The target is a Mutator family transposase from Alphaproteobacteria.

Target sequence: MDRKDTALEAVLEQLIEHGPGEIASVFARAFELAMQIERERFLGASHYERTPERHGYANGYKPKRIDTPAGTVSVQVPKTAGHGEEPFYPQSLERGRRSVRSVMLAVAEMYVKGVSTRDAEAVMREFGIESLSSSQVSRAAKLLDDELEAWRNRSLGQVKWHCQVDGVMEGR

Starting binder sequence: GLSKKERELIEAENDYDDRYQIISAIMKEIIENADGKKNKKKYEEMEKDAKRRLYPVFMRRVRRILQ

Structure prediction before any mutation:
Amino acid sequence: MDRKDTALEAVLEQLIEHGPGEIASVFARAFELAMQIERERFLGASHYERTPERHGYANGYKPKRIDTPAGTVSVQVPKTAGHGEEPFYPQSLERGRRSVRSVMLAVAEMYVKGVSTRDAEAVMREFGIESLSSSQVSRAAKLLDDELEAWRNRSLGQVKWHCQVDGVMEGR
Amino acid sequence: GLSKKERELIEAENDYDDRYQIISAIMKEIIENADGKKNKKKYEEMEKDAKRRLYPVFMRRVRRILQ
């Protein structure tokens, strides 16, 4: 049995017993990146305005709950401040809500086959983020790579942990 | 509006359907790229087994909701 078969068995076991929760977590991180890029574009556009107060400035994040097939996940929605201005509302928030299944399927496929730059662009496009710079594509691909690798590492430990937890949970 | 039980049943069915669809998508990719008939058959059996194991998990959730 090679590494691909071991990874495949791990993801199947995770999906059967625990559902797509790890997939939903990767989706949430990608969703956050899309909204961050959108805020960057919104604030960058204000650089050319005569009245900077119109666009404001970055002001942290606000948690928002998004329903997914794996249950509700929390995403950090970027905020702006500068009250005399039209507030930033990320358009990708509504697109991401509609794209949950498509992105989650893409994430599962990338878990097995790896992340390409085309995959990263496709995921961002599902959130409505188009015309990414090469640095933004690299940023998205690295995020996906890092999150999937973290998931793979947790799945290996989770096989051992899963056996312990299953005994307790099934006994109930 | 839907009752709490009705919402929970819809969520359970959607969760089952999503797990089923994700398993199908992963296995389709693996089977299409399998090296040889033996590996292809192995992966087809893995898919069947995974889908077979999924239904009892779903029914356990449904029974819990209906209690």
């Amino acid at each position: 049995m090679d590494r691909k078969d071991t990874a495949l068995e791990a993801v199947l076991e995770q999906l059967i017993e625990h559902g797509p929760g790890e997939i939903a977590s990767v989706f949430a991180r990608a969703f956050e990146l899309a909204m961050q890029i959108e805020r960057e574009r919104f604030l960058g556009a204000s650089h050319y305005e005569r009245t900077p107060e119109r666009h404001g400035y970055a002001n942290g994040y606000k948690p928002k709950r998004i329903d997914t097939p794996a249950g509700t996940v929390s995403v950090q929605v970027p905020k702006t401040a500068g009250h005399g201005e039209e507030p930033f509302y990320p358009q990708s928030l509504e697109r991401g809500r509609r794209s949950v299944r498509s992105v989650m399927l893409a994430v599962a496929e990338m878990y097995v086959k790896g992340v390409s730059t085309r995959d990263a662009e496709a995921v961002m496009r599902e959130f409505g983020i188009e015309s990414l710079s090469s640095s933004q594509v690299s940023r998205a691909a690295k995020l996906l790579d890092d999150e999937l690798e973290a998931w793979r590492n947790r799945s290996l430990g989770q096989v051992k942990w899963h056996c312990q937890v299953d005994g307790v949970m099934e006994g109930r | 509006g839907l009752s709490k039980k009705e919402r929970e049943l819809i969520e359970a069915e959607n969760d089952y359907d999503d797990r089923y669809q994700i398993i199908s998508a992963i296995m389709k990719e693996i089977i299409e790229n399998a090296d040889g008939k033996k590996n292809k058959k192995k992966y087809e059996e893995m898919e069947k087994d995974a889908k077979r194991r999924l239904y009892p998990v779903f029914m356990r959730r449904v029974r819990r909701i209906l209690q």

All structures and effects described here are a structural model's predictions, unverified by experiment.

Do Tyr43 to Arg and Arg53 to Phe, both in the binder's second helix, improve recognition of the target? Tyr43 hydrogen-bonds to the target's Asp5 and rests against Asp5 and Leu8. Arg53 forms a salt bridge with the target's Glu13 and touches Ile16.

Result: No, predicted recognition is far worse, and the model cannot place the binder reliably. Losing the tyrosine ring, the salt bridge or both may be responsible. The starting design remains the baseline.

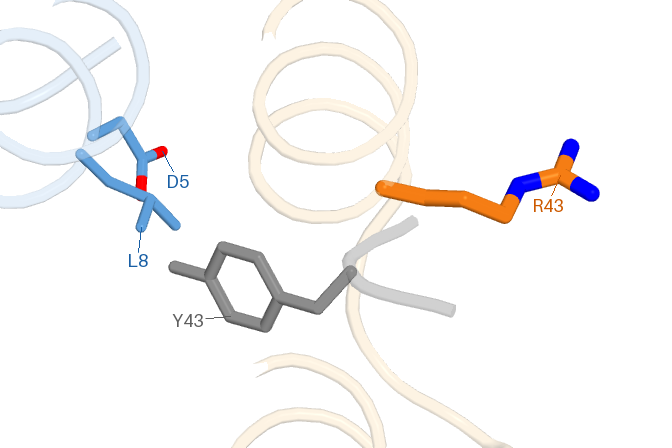
Tyr43 to Arg overlaid on the earlier pose near target Asp5 and Leu8, with the old side chain gray, the new one orange and target residues blue. Each close-up shows one of several predicted models, with close polar atoms joined by dashes; the text follows the consensus of the predictions, so the two can differ.

Suppose Arg19 to Lys were introduced into the binder's first helix. What would happen to binding? Arg19 hydrogen-bonds to the target's backbone at Leu15 and Ile16 and lies against Gly19.

Result: Probably little change. Lysine only grazes those residues, which suggests that arginine's hydrogen bonds are dispensable when a long, positive side chain remains. The baseline keeps Arg19.

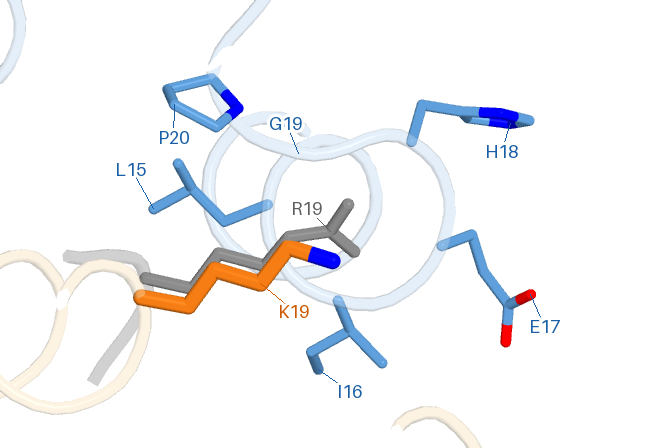
Arg19 to Lys beside the target stretch from Leu15 to Pro20.

Assuming a variant with Ile26 to Val, Lys42 to Met, Met46 to Glu and Val57 to Ala were built, would it beat the baseline? On the target, Ile26 contacts Ala108, Lys42 pairs with Asp5, Met46 covers Leu8 and Glu9, and Val57 brushes Ile16 and Glu17.

Result: Probably not; it is predicted to fall far short, with no dependable binding arrangement, and is dropped. Removing a salt bridge while adding negative charge near the target's Asp5 and Glu9 could hurt, as could the smaller nonpolar side chains.

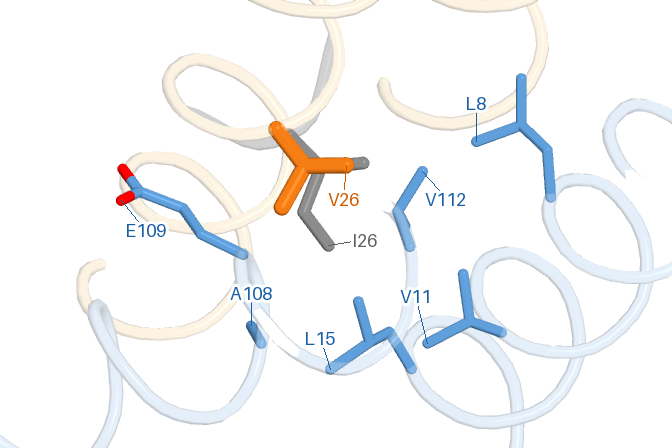
Ile26 to Val overlaid on the earlier pose near target Leu15, Ala108 and Val112.

Could Asp18 to Ser with Arg19 to Ile weaken the interaction? Asp18 touches the target's loop residue Pro69, while Arg19 reaches the backbone of its Leu15 and Ile16.

Result: Yes, it likely weakens it greatly, leaving the binder's position uncertain. Isoleucine lacks the reach and charge that arginine and lysine share, which may matter, although the serine could also be responsible. Neither is kept.

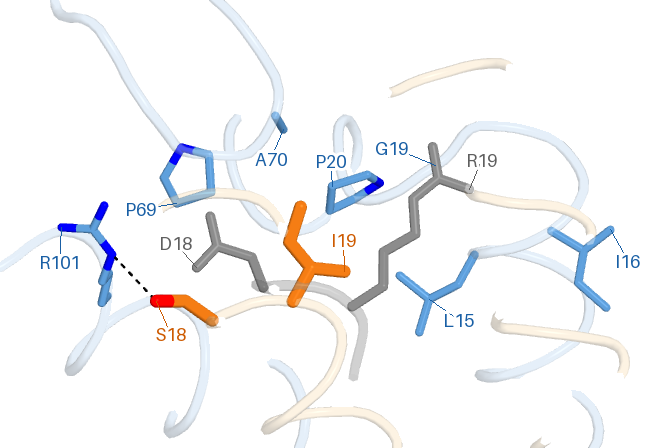
Asp18 to Ser and Arg19 to Ile near target Leu15, Ile16 and Pro69.

Would Ile22 to Phe strengthen the binder's grip? From the first helix, Ile22 meets a nonpolar patch formed by the target's Leu15, Pro20 and Leu105.

Result: Yes, predicted binding strengthens, and this becomes the baseline. Phe22 keeps those contacts and also reaches the target's Ile23 and Met104, so the larger ring probably fills the patch better. Elsewhere, binder Glu29 now touches target Glu109, while binder Asp18 leaves target Pro69.

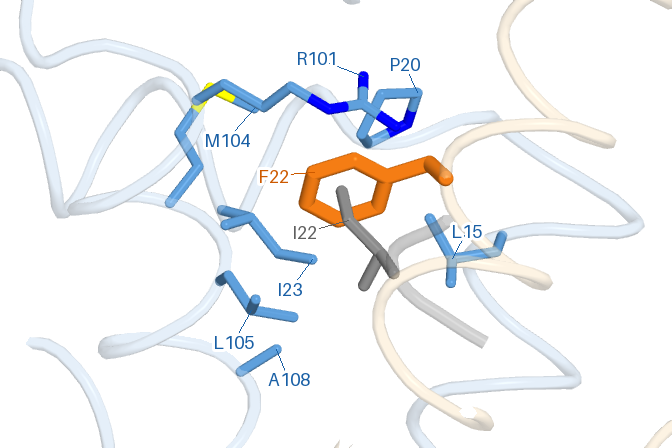
Ile22 to Phe among target Leu15, Pro20, Ile23, Met104 and Leu105.

Does Glu29 to Asp weaken or strengthen the grip? The binder's Glu29 sits against the target's Glu109, bringing negative charges close together.

Result: Neither; the predicted grip is essentially unchanged. Aspartate still touches Glu109, so the shorter side chain presumably leaves any repulsion in place. Glu29 stays.

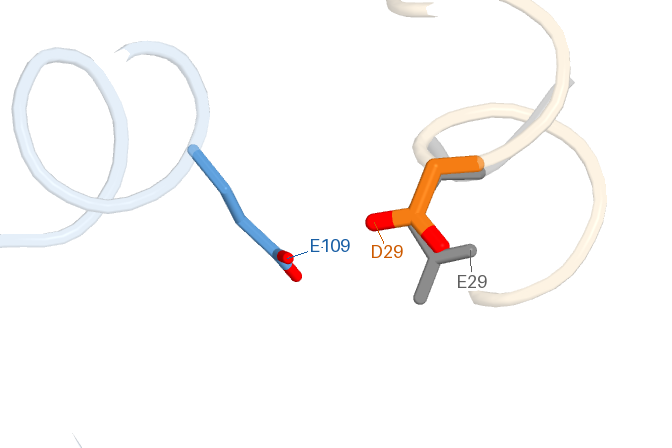
Glu29 to Asp beside target Glu109.

Do Ala25 to Asp, Ile30 to Glu, Arg53 to Lys and Arg60 to Lys together improve recognition? Ala25 skims the target's Leu105, and Ile30 contacts its Leu8. Arg53 pairs with the target's Glu13 and touches Ile16, while Arg60 pairs with its Glu17.

Result: Yes, predicted recognition improves, and all four substitutions join the baseline. Asp25 forms a salt bridge with the target's Arg101 and leans on Leu105. Glu30 and Lys53 keep the Leu8 and Ile16 contacts, but both arginine salt bridges disappear, and Lys60 has no lasting contact. Binder Asp18 regains target Pro69, while binder Arg19 loses a contact with target His18. The new charge pair may outweigh the losses, though this step cannot assign credit.

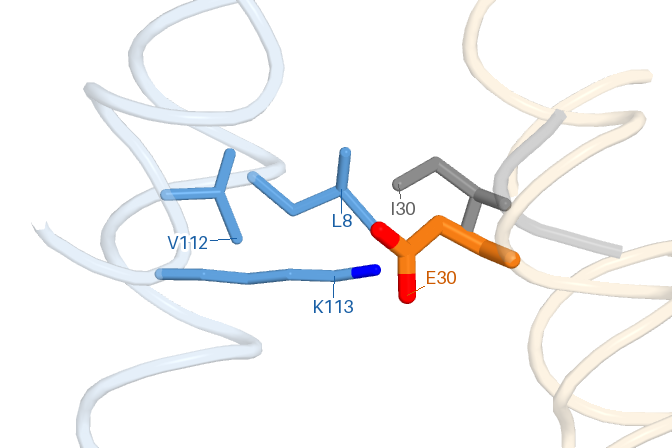
Ile30 to Glu near target Leu8, Val112 and Lys113.

Suppose Asp18 to Leu, Phe22 to Tyr, Met27 to Ile and Tyr43 to Leu were introduced. What would happen to binding? On the target, Asp18 touches Pro69, Phe22 occupies the patch around Leu15, Met27 lies across Leu8 and Leu12, and Tyr43 engages Asp5 and Leu8.

Result: It would probably weaken sharply. The model finds no convincing fit, and the baseline stands. Possible causes include a hydroxyl entering the nonpolar patch and the loss of Tyr43's hydrogen bond.

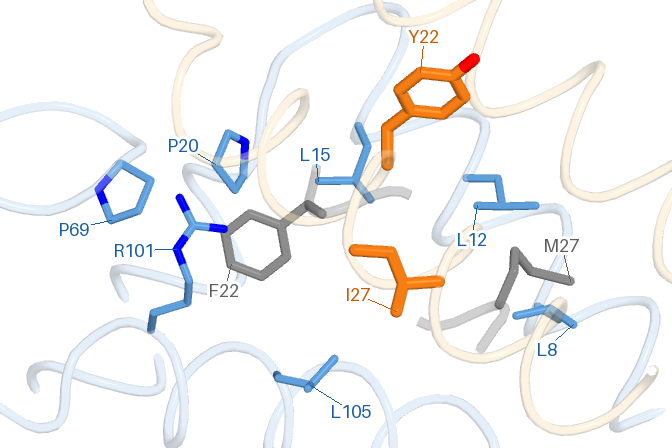
Phe22 to Tyr and Met27 to Ile overlaid on the earlier pose near target Leu8, Leu12, Leu15 and Leu105.

Assuming the Ile23 to Phe variant were built, would it outperform the baseline? The binder's Ile23 nestles against Leu12 and Leu15 on a target helix.

Result: Probably not; predicted binding is far poorer, with no reliable placement. Unlike neighboring position 22, this site seems to lack room for a ring. Ile23 stays.

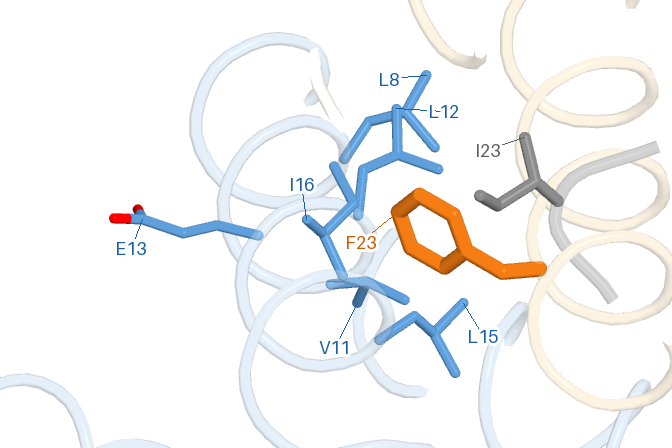
Ile23 to Phe overlaid on the earlier pose near target Leu12 and Leu15.

Could Phe22 to His with Glu29 to Pro weaken the interaction? Phe22 contacts the target's Leu15, Pro20, Met104 and Leu105, and Glu29 adjoins its Glu109.

Result: Yes, it likely weakens it severely, and no clear complex emerges. Histidine is polar for this patch, and proline can disrupt a helix, so either could be the cause. Both are set aside.

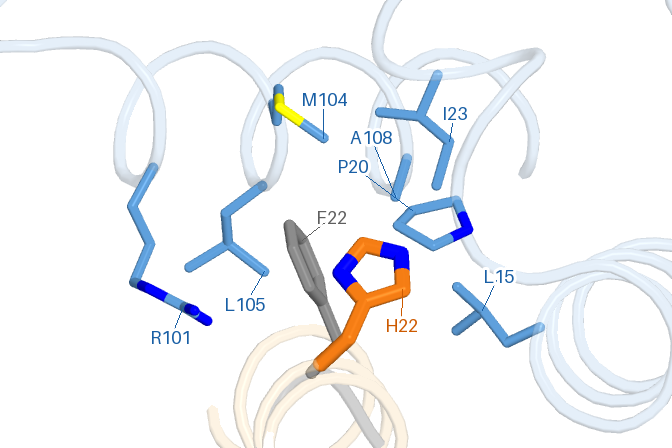
Phe22 to His overlaid on the earlier pose among target Leu15, Pro20, Met104 and Leu105.

Would Asp25 to Glu, Glu30 to Asp, Lys42 to Asn and Leu54 to Ile strengthen the grip? On the target, Asp25 engages Arg101 and Leu105, Glu30 touches Leu8, Lys42 pairs with Asp5, and Leu54 rests on Ile16.

Result: No, the predicted grip is much weaker and the placement unresolved, so the baseline holds. Asparagine cannot form lysine's salt bridge, and the other substitutions preserve chemistry but may have the wrong reach or shape.

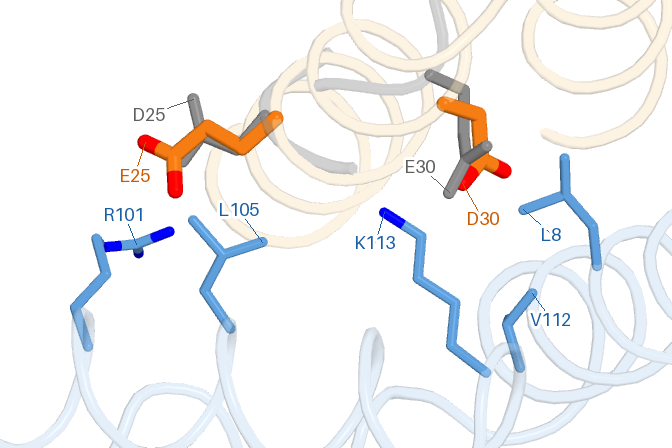
Asp25 to Glu and Glu30 to Asp overlaid on the earlier pose near target Leu8, Arg101 and Leu105.

Does Ile23 to Val with Met46 to Ile weaken or strengthen the grip? Ile23 meets the target's Leu12 and Leu15, while Met46 stretches along its Asp5, Leu8 and Glu9.

Result: It is expected to weaken it considerably, and the model settles on no trustworthy arrangement. Both replacements are nonpolar but shorter, so they may leave gaps. Neither carries forward.

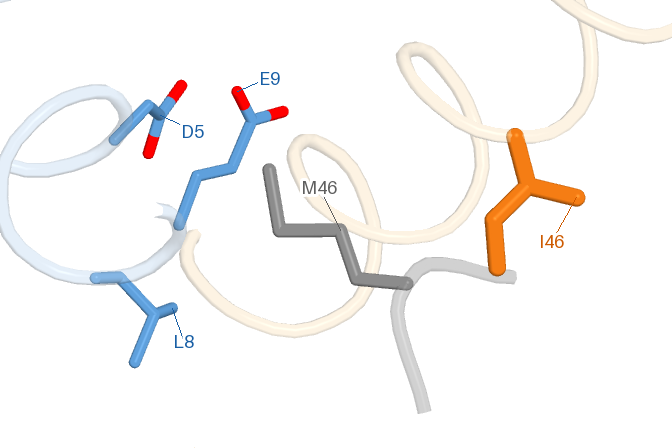
Met46 to Ile overlaid on the earlier pose beside target Asp5, Leu8 and Glu9.

Do Tyr43 to Trp and Lys53 to Ser improve recognition? Tyr43 hydrogen-bonds to the target's Asp5 and touches Leu8, and Lys53 lies against its Ile16.

Result: No, predicted recognition worsens greatly, with the binder's location in doubt. Tryptophan may be too bulky to reproduce tyrosine's contacts, and serine may be too short to cover Ile16. The baseline is unchanged.

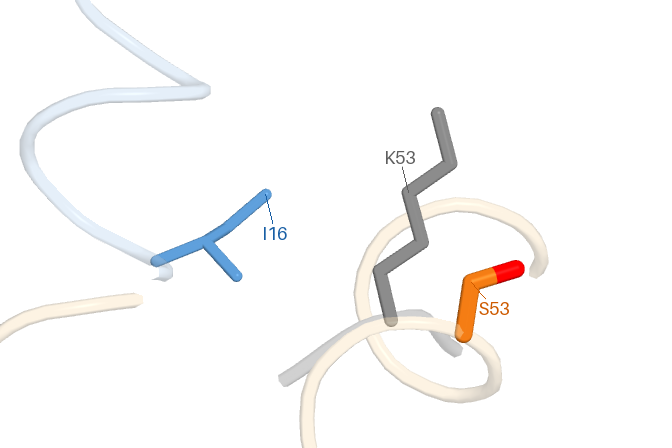
Lys53 to Ser overlaid on the earlier pose beside target Ile16.

Suppose Asp18 to Ile and Phe58 to Tyr were introduced. What would happen to binding? Asp18 touches the target's Pro69, whereas Phe58, in the second helix, makes no consistent target contact.

Result: It would likely improve, and both enter the baseline. Ile18 keeps the Pro69 contact, Tyr58 still has no regular partner, and binder Arg19 regains target His18. A nonpolar side chain plausibly suits proline's ring better than a charged one, but an indirect contribution from Tyr58 cannot be excluded.

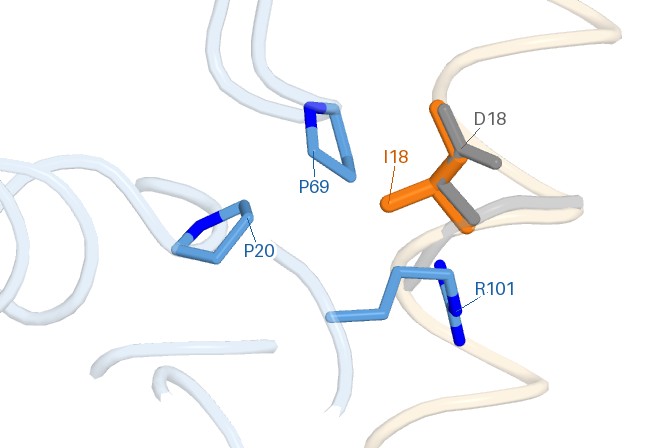
Asp18 to Ile near target Pro20, Pro69 and Arg101.

Assuming a variant with Lys42 to Pro and Tyr43 to Gln were built, would it beat the baseline? Both original residues hold the target's Asp5, and Tyr43 also contacts its Leu8.

Result: Probably not; it is predicted to trail by a wide margin and is discarded. Neither new residue holds a target contact, and the binder shifts. Its Met27 and Met46 leave the target's Leu8, and its Glu30 loses a salt bridge that the baseline makes with the target's Lys4. The original pair probably anchors this end, though proline may also distort the helix.

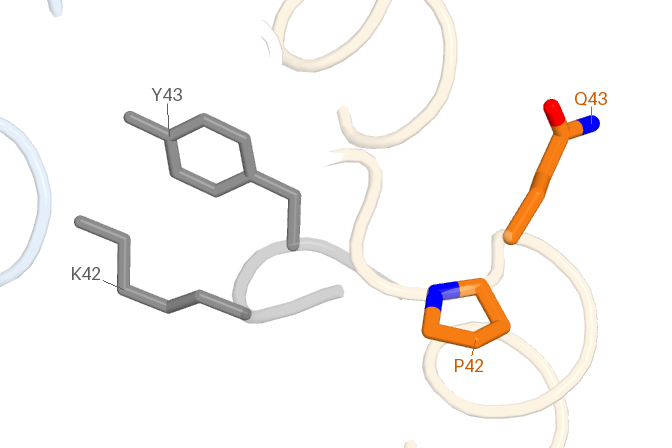
Lys42 to Pro and Tyr43 to Gln, with the old binder overlaid on the new pose and no target residue near enough to draw.

Could Phe22 to Ile with Lys53 to Arg, both returns to starting residues, weaken the interaction? Phe22 now spans the target's Leu15, Pro20, Pro69, Met104 and Leu105, and Lys53 touches its Ile16.

Result: Yes, it likely weakens it greatly, so neither is kept. Arg53 recovers the salt bridge with the target's Glu13, but Ile22 reaches only Leu15 and Met104. The binder shifts, pulling its Arg19 off target His18 and its Met27 and Met46 off target Leu8. Given the earlier gain from Phe22 alone, losing the ring is the likelier cause.

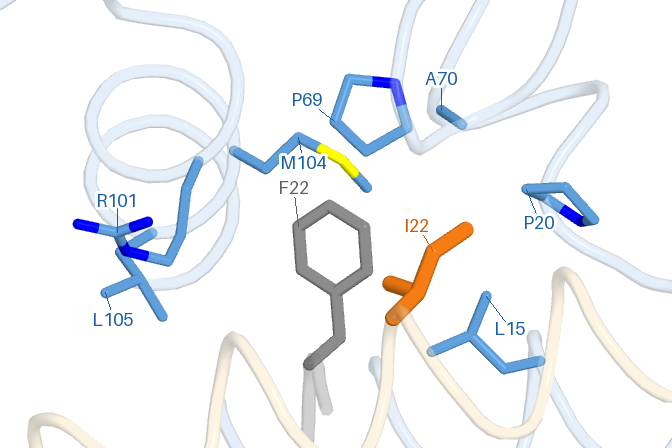
Phe22 to Ile among target Leu15, Pro20, Pro69, Met104 and Leu105.

The best design carries Ile18, Phe22, Asp25, Glu30, Lys53, Tyr58 and Lys60. It is predicted to bind far better than the start, through a confidently modelled interface.

Final sequence: GLSKKERELIEAENDYDIRYQFISDIMKEEIENADGKKNKKKYEEMEKDAKRKLYPVYMKRVRRILQ

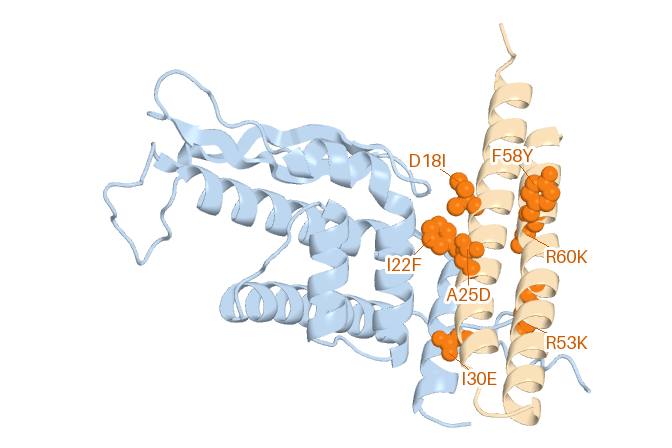
The whole final complex, with the target pale blue, the binder pale orange and side chains that differ from the start as orange spheres.

The predictions favor a closely fitted nonpolar center. The clearest preferences are phenylalanine at binder position 22, over the target's Leu15, Pro20, Met104 and Leu105, and isoleucine rather than phenylalanine at 23. Binder Ile26 covers target Ala108, while Met27, Met46, Ala50, Lys53 and Leu54 line the target helix bearing Leu8, Leu12 and Ile16.

Around that center, the favored design pairs binder Lys42 and Tyr43 with target Asp5, Asp25 with target Arg101, and Glu30 with target Lys4, and sets Ile18 against target Pro69. Position 19 accepts arginine or lysine, and position 29 either acidic residue. The predictions discourage polar rings at 22, shorter side chains at 23, 26 and 46, helix prolines and replacement of the Lys42 and Tyr43 pair, although these warnings come from combined substitutions whose separate effects are unknown.